The surface covered by this binder was a sheet of strands on a carbohydrate binding domain-containing protein from Jiangella alkaliphila. Aromatic side chains lay across it, with charged residues beside them and alanine-rich loops along the edges. The 73-residue minibinder met it mainly through its second helix and its N-terminal loop.

The target sequence was: MNPSFEDLTGGWPAPWTLDPLPKTQTAGPSTAQAHTGTRSLRVENASGTAVGVRTPRLPAVPGSQYTATSWVYTESGEPATMFLEFFNASGTRIGYEFVAPAANSTWEDASVSALAPAGAATLDVLIYGAVAAEGVSFHDDVVLTRSVPSEVELHVLSEPRGHTTPPGAPELSAAWIDGVVNA

The starting binder was: MRRLGLTPREAVEELYREAARALRERPGTPEGAREVRAFISLVAYLMESDDLPEEEKREFARLFERLRREARR

A model of the two together, with the target as the first chain:
């Protein structure tokens, strides 16, 4: 997913895409600010245009909770917001959630969570500079995770005495993130 | 297209109320500015949708301008 924007292909942090049109002058890699590494995504919300930078469509499991987090630095004006978007098998957007950062001149943590709706087949993460929200912001270290519910509380009614300690939390590891991205 | 569990109208109206409240009760704060930013971002996002009726787009634009007038006070 290139979550830190460090890998460039033709000067662009693939596999992220620029939407609505390929206008690299309104969003692109920058060394002016970085949360980690040497580079982040700079987004400039210019008057009269919107800026969208999206991950590829990733598999979604209906009913699962997804959480996207990123670090945001607001240089001036209004920062871009972060959306979690869900699509059905036909590619139609059927749901979304989003978070607006506080617009601090310091790196801030932004987080959004949503349950994948019934009929969801894919999702993406969108960094969105709204046409009416002019400003410059930097975005780095995007993380997408799927939450695993606790199984201990679910079986109390079906057993004489349940255990309260689930197995360790490696199922929320990088391997799970890779499975979401590749599946 | 919808915010999870809400129609576009419901989502816009909810965020309008939250942003308007923030402007009245928490003017000039980062927390209040965040609420206003959320409304602006949602309206812009929905206005770019191809499947939103023109009547709804006009209604959302009116709410947007109303909020901008309140923000100048």
């Amino acid at each position: 997913m290139n979550p830190s924007f460090e890998d460039l292909t033709g000067g662009w942090p693939a596999p992220w895409t620029l939407d609505p049109l390929p206008k690299t002058q309104t969003a692109g890699p920058s060394t002016a600010q970085a949360h980690t590494g040497t580079r982040s995504l700079r987004v400039e919300n210019a008057s009269g245009t919107a800026v969208g930078v999206r991950t590829p469509r990733l598999p979604a499991v209906p009913g699962s909770q997804y959480t996207a987090t990123s670090w945001v630095y607001t240089e001036s004006g209004e920062p871009a917001t972060m959306f979690l978007e869900f699509f059905n098998a036909s590619g139609t957007r059927i749901g979304y959630e989003f978070v607006a950062p506080a617009a601090n001149s310091t790196w801030e943590d932004a987080s959004v969570s949503a349950l994948a709706p019934a009929g969801a087949a894919t999702l993406d993460v969108l960094i969105y500079g709204a046409v009416a929200a002019e400003g410059v912001s930097f975005h780095d270290d995007v993380v997408l995770t799927r939450s695993v519910p606790s199984e201990v509380e679910l079986h109390v009614l079906s057993e004489p005495r349940g255990h309260t300690t689930p197995p360790g939390a490696p199922e929320l590891s990088a391997a799970w993130i890779d499975g979401v991205v590749n599946a | 297209m919808r915010r999870l569990g809400l129609t576009p109208r419901e989502a816009v109206e909810e965020l309008y109320r939250e942003a308007a409240r923030a402007l009245r009760e928490r003017p000039g704060t980062p927390e209040g500015a965040r609420e206003v930013r959320a409304f602006i971002s949602l309206v812009a996002y929905l206005m770019e949708s191809d499947d939103l009726p023109e009547e709804e787009k006009r209604e959302f634009a009116r709410l947007f301008e109303r909020l901008r007038r309140e923000a100048r006070r």

Every structure and every effect on binding came from computer prediction, not from measurement. Each step made substitutions in the binder and was judged against the best design so far.

Step 1 was Leu42Ile, at a second-helix leucine that rested on the target's Tyr96 and Phe98. It was predicted to be severely damaging. No reliable binding pose emerged, suggesting that isoleucine, although equally hydrophobic, branched too near the backbone to fit these rings.

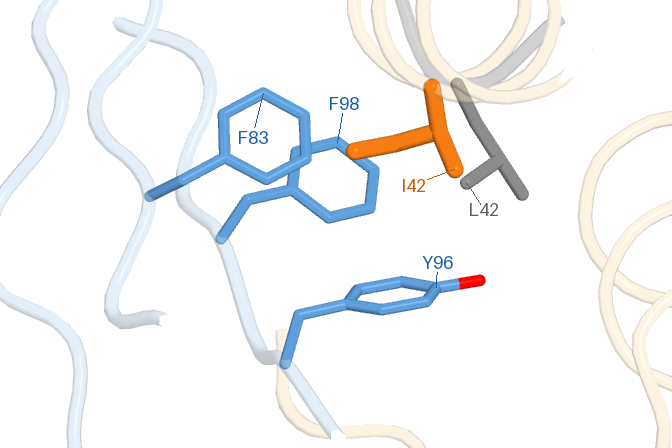
Leu42Ile is overlaid on the earlier pose, with the old side chain gray, the new one orange and target residues Phe83, Tyr96 and Phe98 blue. Here and below, any dashes link polar atoms that lie close in one sampled model; the discussion ignores those that don't recur across predictions.

Step 2, Ala44Ser, changed an alanine that touched target Tyr128 and Ala130 and hydrogen-bonded to Tyr128 through its backbone. This was expected to enhance affinity and was kept. The serine added hydrogen bonds to Tyr128 and to the backbone of target Val131, so a small hydroxyl probably satisfied polar partners without crowding them.

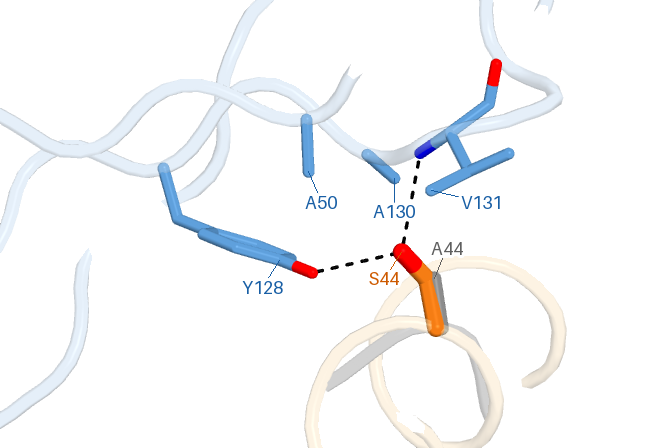
Ala44Ser is shown with target Tyr128, Ala130 and Val131.

Step 3 combined Ala38Arg+Ser41Trp+Leu42Ala+Ser44Leu along the second helix, where the old residues met target Thr81, Tyr96, Phe98 and the Tyr128 region. It was computed to be highly unfavorable, and no convincing complex formed. Added bulk and the missing Ser44 hydroxyl were plausible causes, but their effects could not be separated from the rest.

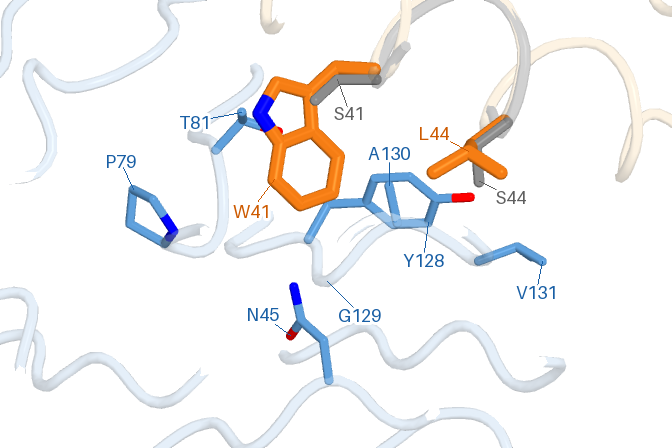
Ser41Trp and Ser44Leu are overlaid on the earlier pose near target Thr81, Tyr128 and Val131.

In step 4, Arg2Tyr replaced a loop arginine that only grazed target Tyr96, Glu97 and Phe98. It was predicted to be tolerated, with no real gain, and was not kept. The tyrosine leaned on both target rings, apparently adding little.

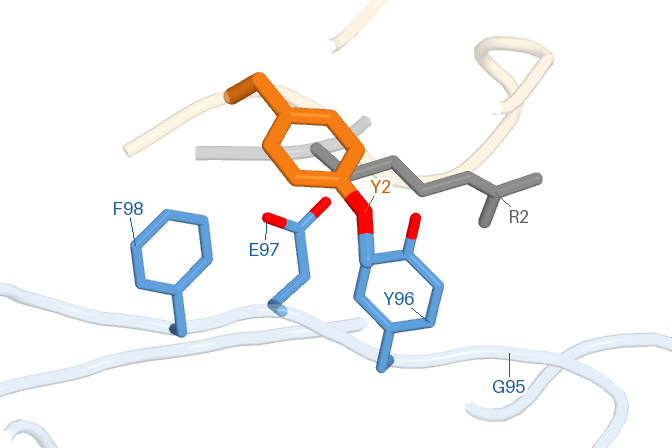
Arg2Tyr is shown beside target Tyr96, Glu97 and Phe98.

Step 5 was Met1Phe+Arg2Ala+Ser41Phe+Phe64Leu. Besides the glancing contacts of Arg2, Met1 had touched target Phe98 and Val99, Ser41 target Thr81, and Phe64 target Ala132. The set was expected to reduce affinity sharply. The binder shifted, with Phe41 reaching from Thr81 to the target's Tyr128 region and the other new residues making no lasting contact. The large ring may have displaced the helix, though it was not tested alone.

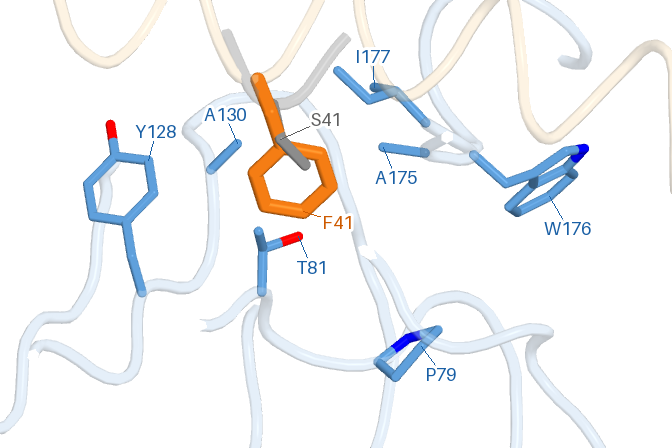
Ser41Phe is shown with target Thr81, Tyr128 and Ala130.

Step 6, Arg37Lys, altered a second-helix arginine that formed a salt bridge with target Glu78, lay against Pro79 and Ala100, and hydrogen-bonded to the Pro101 backbone. It was computed to be strongly unfavorable. Lysine kept the salt bridge but lost Pro79 and Pro101, implying that arginine's broad, hydrogen-bonding tip mattered beyond its charge.

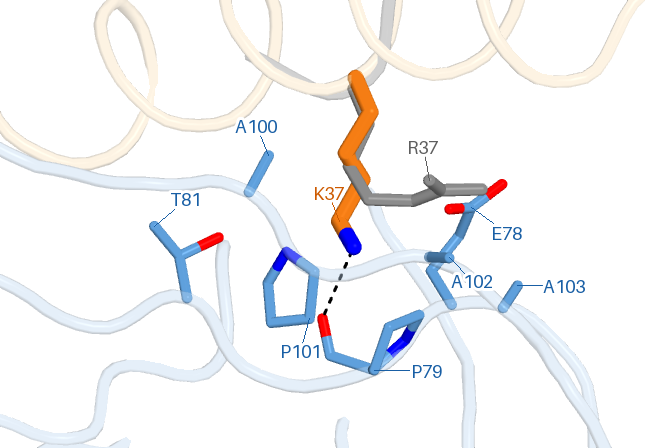
Arg37Lys is shown among target Glu78, Pro79, Ala100 and Pro101.

Step 7 brought Arg2Lys+Arg34Phe+Arg37Leu+Ser49Gln. Arg34 had rested on target Ala100 and Ala102, and Arg37 had paired with Glu78, while Arg2 and Ser49 merely skimmed the target. The combination was predicted to be very damaging. The binder could not be placed with confidence, which fitted the earlier sensitivity of Arg37 without proving it responsible.

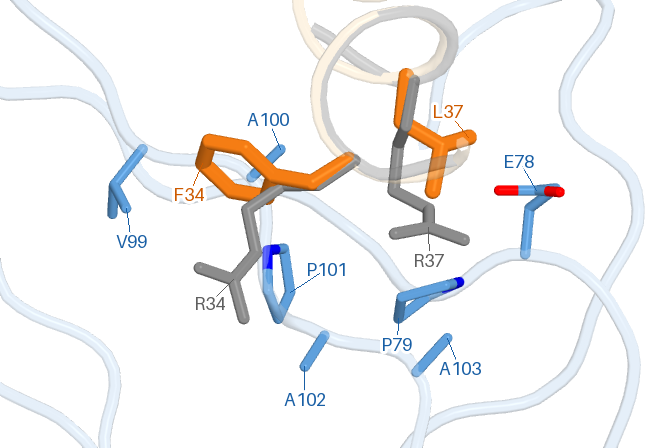
Arg37Leu and Arg34Phe are overlaid on the earlier pose near target Glu78, Ala100 and Ala102.

Step 8 paired Arg3Met+Ala38Arg. The backbone of Arg3 had hydrogen-bonded to target Glu97, and Ala38 had touched target Phe98. The pair was predicted to be advantageous, and both were carried forward. Met3 spread over target Tyr96, Glu97 and Phe98, Arg38 retained the Phe98 contact, and binder Arg2 gained a backbone hydrogen bond to Tyr96. A flexible, nonpolar methionine may have settled the loop against the strand, although either substitution could have contributed.

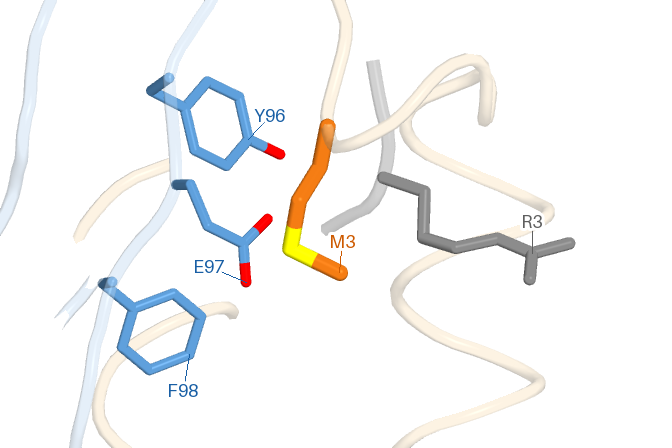
Arg3Met is shown against target Tyr96, Glu97 and Phe98.

Step 9, Met3Arg+Leu42Ala, changed two residues that both lay on target Tyr96 and Phe98. It was expected to reduce affinity greatly. Arg3 kept those contacts and formed a salt bridge with target Glu97, but Ala42 no longer reached Tyr96. The new charge pair seemingly could not make up for thinner hydrophobic packing.

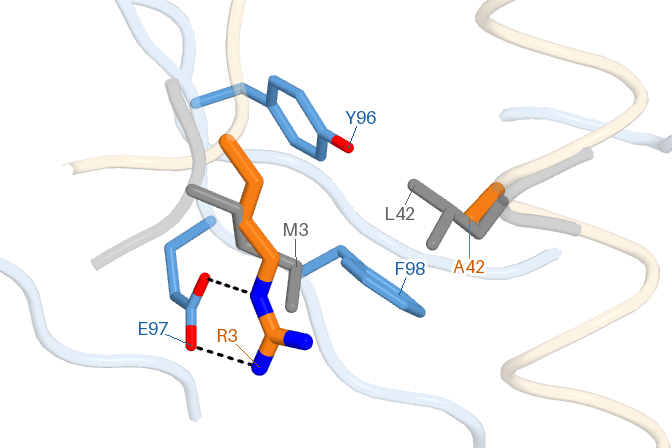
Met3Arg and Leu42Ala are shown with target Tyr96, Glu97 and Phe98.

Step 10 was Leu4Gly+Ser41Ala+Glu48Asp+Leu67Ile. Leu4 had touched target Glu97, Ser41 and Glu48 had hydrogen-bonded to target Thr81 and Tyr128 respectively, and Leu67 had no consistent partner on the target. The set was computed to be favorable, and all four were kept. Ala41 nestled against Thr81 and target Phe98, Gly4 and Asp48 made only faint contact, and Ile67 stayed off the interface. Binder Arg34 also gained a hydrogen bond to the backbone of target Ala100. The helix may have seated better, but no single substitution could claim the credit.

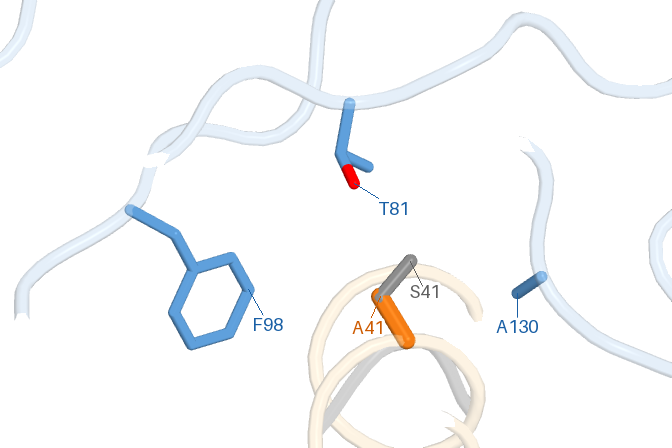
Ser41Ala is shown with target Thr81, Phe98 and Ala130.

Step 11, Tyr45Arg, replaced a second-helix tyrosine that sat among target Phe83, Tyr96, Leu126 and Tyr128 and hydrogen-bonded to Glu85 and Arg93. It was predicted to be severely damaging, leaving no dependable pose. Arginine probably could not replace the ring's packing, and it would have put a positive charge near the target's Arg93.

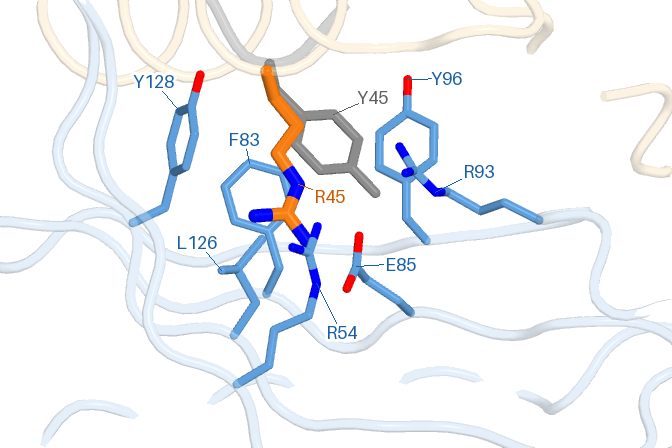
Tyr45Arg is overlaid on the earlier pose among target Phe83, Glu85, Arg93 and Tyr128.

Step 12 tried Met1Glu+Ser44Asn+Tyr45Phe+Phe64Tyr. Met1 had lain on target Arg93 and Tyr96, and Phe64 on target Val131 and Ala132, while Ser44 and Tyr45 made the hydrogen bonds already described. This was expected to reduce affinity. Glu1 formed a salt bridge with Arg93, but Phe45 lost the bonds to target Glu85 and Arg93, Asn44 lost the side-chain bond to target Tyr128, and Tyr64 lost Val131. The missing hydrogen bonds offered one likely explanation.

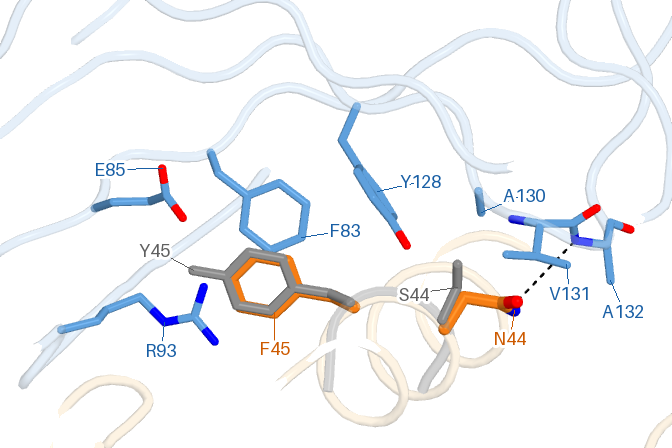
Tyr45Phe and Ser44Asn are shown with target Glu85, Arg93, Tyr128 and Val131.

In step 13, Met3Arg+Ser44Asp replaced the methionine on target Tyr96 and Phe98 and the serine bonded to target Tyr128 and Val131. It was computed to be unfavorable. Arg3 paired with target Glu97, and Asp44 bonded to the backbone of target Val131 and Ala132 but lost the side-chain bond to Tyr128. Partly burying a charge at either position may have been costly.

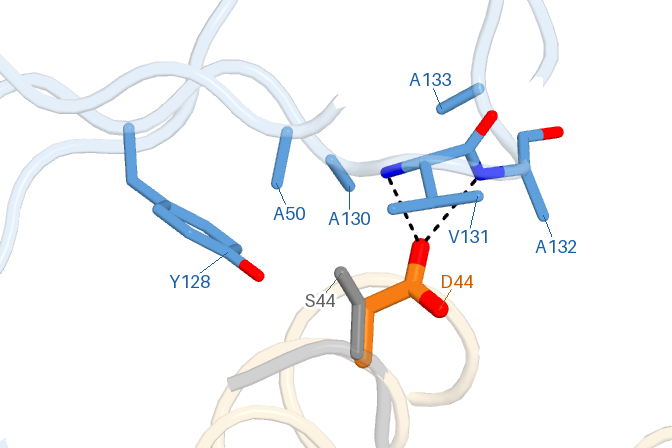
Ser44Asp is shown beside target Tyr128, Val131 and Ala132.

Step 14, Met3Ile, changed only that methionine on the two target rings. It was predicted to be damaging. Isoleucine touched Tyr96 but not Phe98, and binder Leu42 lost its own Tyr96 contact, suggesting that a longer, unbranched chain spanned this patch better.

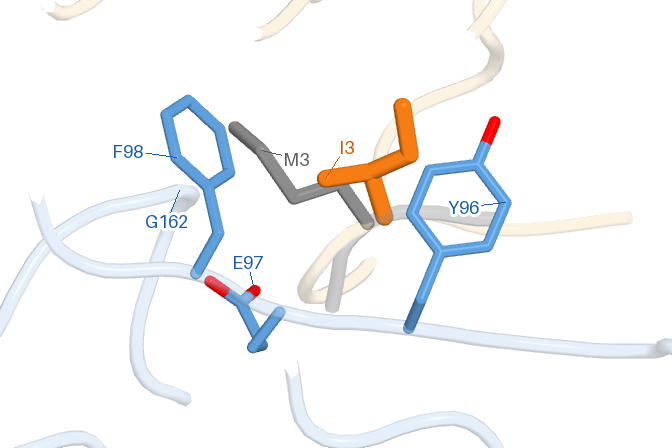
Met3Ile is shown with target Tyr96, Glu97 and Phe98.

Step 15 combined Gly4Ala+Leu42Ala+Ser44Glu+Tyr45Arg. Gly4 had only brushed target Tyr96 and Glu97, whereas the other three engaged the aromatic surface from Phe98 across to Tyr128. The set was expected to reduce affinity drastically. No credible pose was found, as had happened with Tyr45Arg alone.

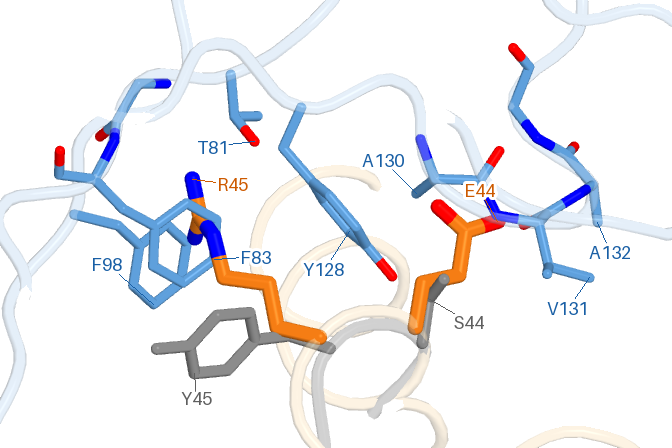
Tyr45Arg and Ser44Glu are overlaid on the earlier pose near target Phe83, Tyr128 and Val131.

Step 16 was Arg2Leu, at a residue whose backbone by then hydrogen-bonded to that of target Ile94 and Tyr96. It was computed to be about neutral and was not adopted. Leucine preserved those bonds, presumably because they depended little on the side chain.

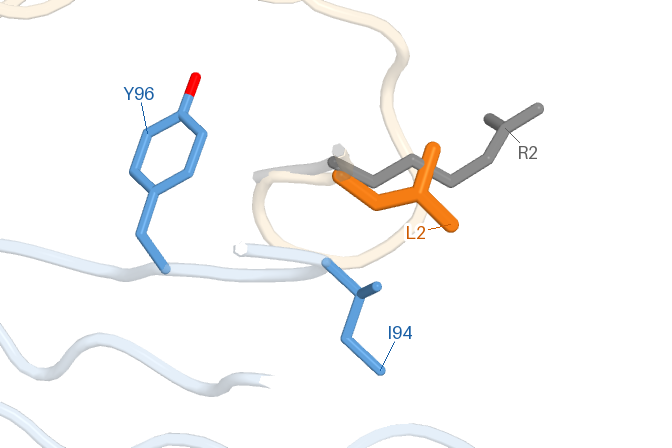
Arg2Leu is shown beside target Ile94 and Tyr96.

The best design overall came from step 10 and carried Arg3Met+Leu4Gly+Ala38Arg+Ser41Ala+Ala44Ser+Glu48Asp+Leu67Ile. It was predicted to bind far better than the starting design, with a confidently modelled interface.

Its sequence was: MRMGGLTPREAVEELYREAARALRERPGTPEGAREVRRFIALVSYLMDSDDLPEEEKREFARLFERIRREARR

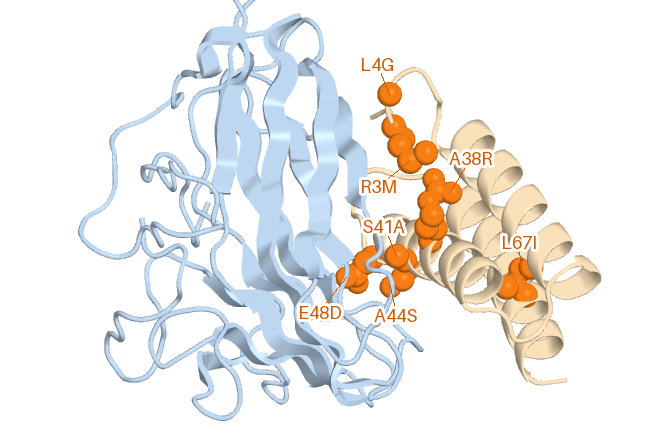
The whole final complex is shown with the target pale blue, the binder pale orange and the side chains that differ from the start as orange spheres.

The predictions favored a binder anchored by its second helix. They preferred tyrosine at position 45, with a ring for the aromatic surface and a hydroxyl for target Glu85 and Arg93, and arginine at 37 to reach both target Glu78 and the nearby backbone. Leucine at 42 suited target Tyr96 and Phe98, as did methionine at loop position 3, while a small serine at 44 linked target Tyr128 and Val131. Alanine at 41 also appeared suitable, though only in combination, and position 2 accepted varied side chains.

The predictions argued against even conservative swaps such as lysine at 37 or isoleucine at 3 or 42, and against arginine at 45. On the less direct evidence of combined substitutions, they also disfavored large rings at 41, alanine at 42, and bulkier or acidic residues at 44.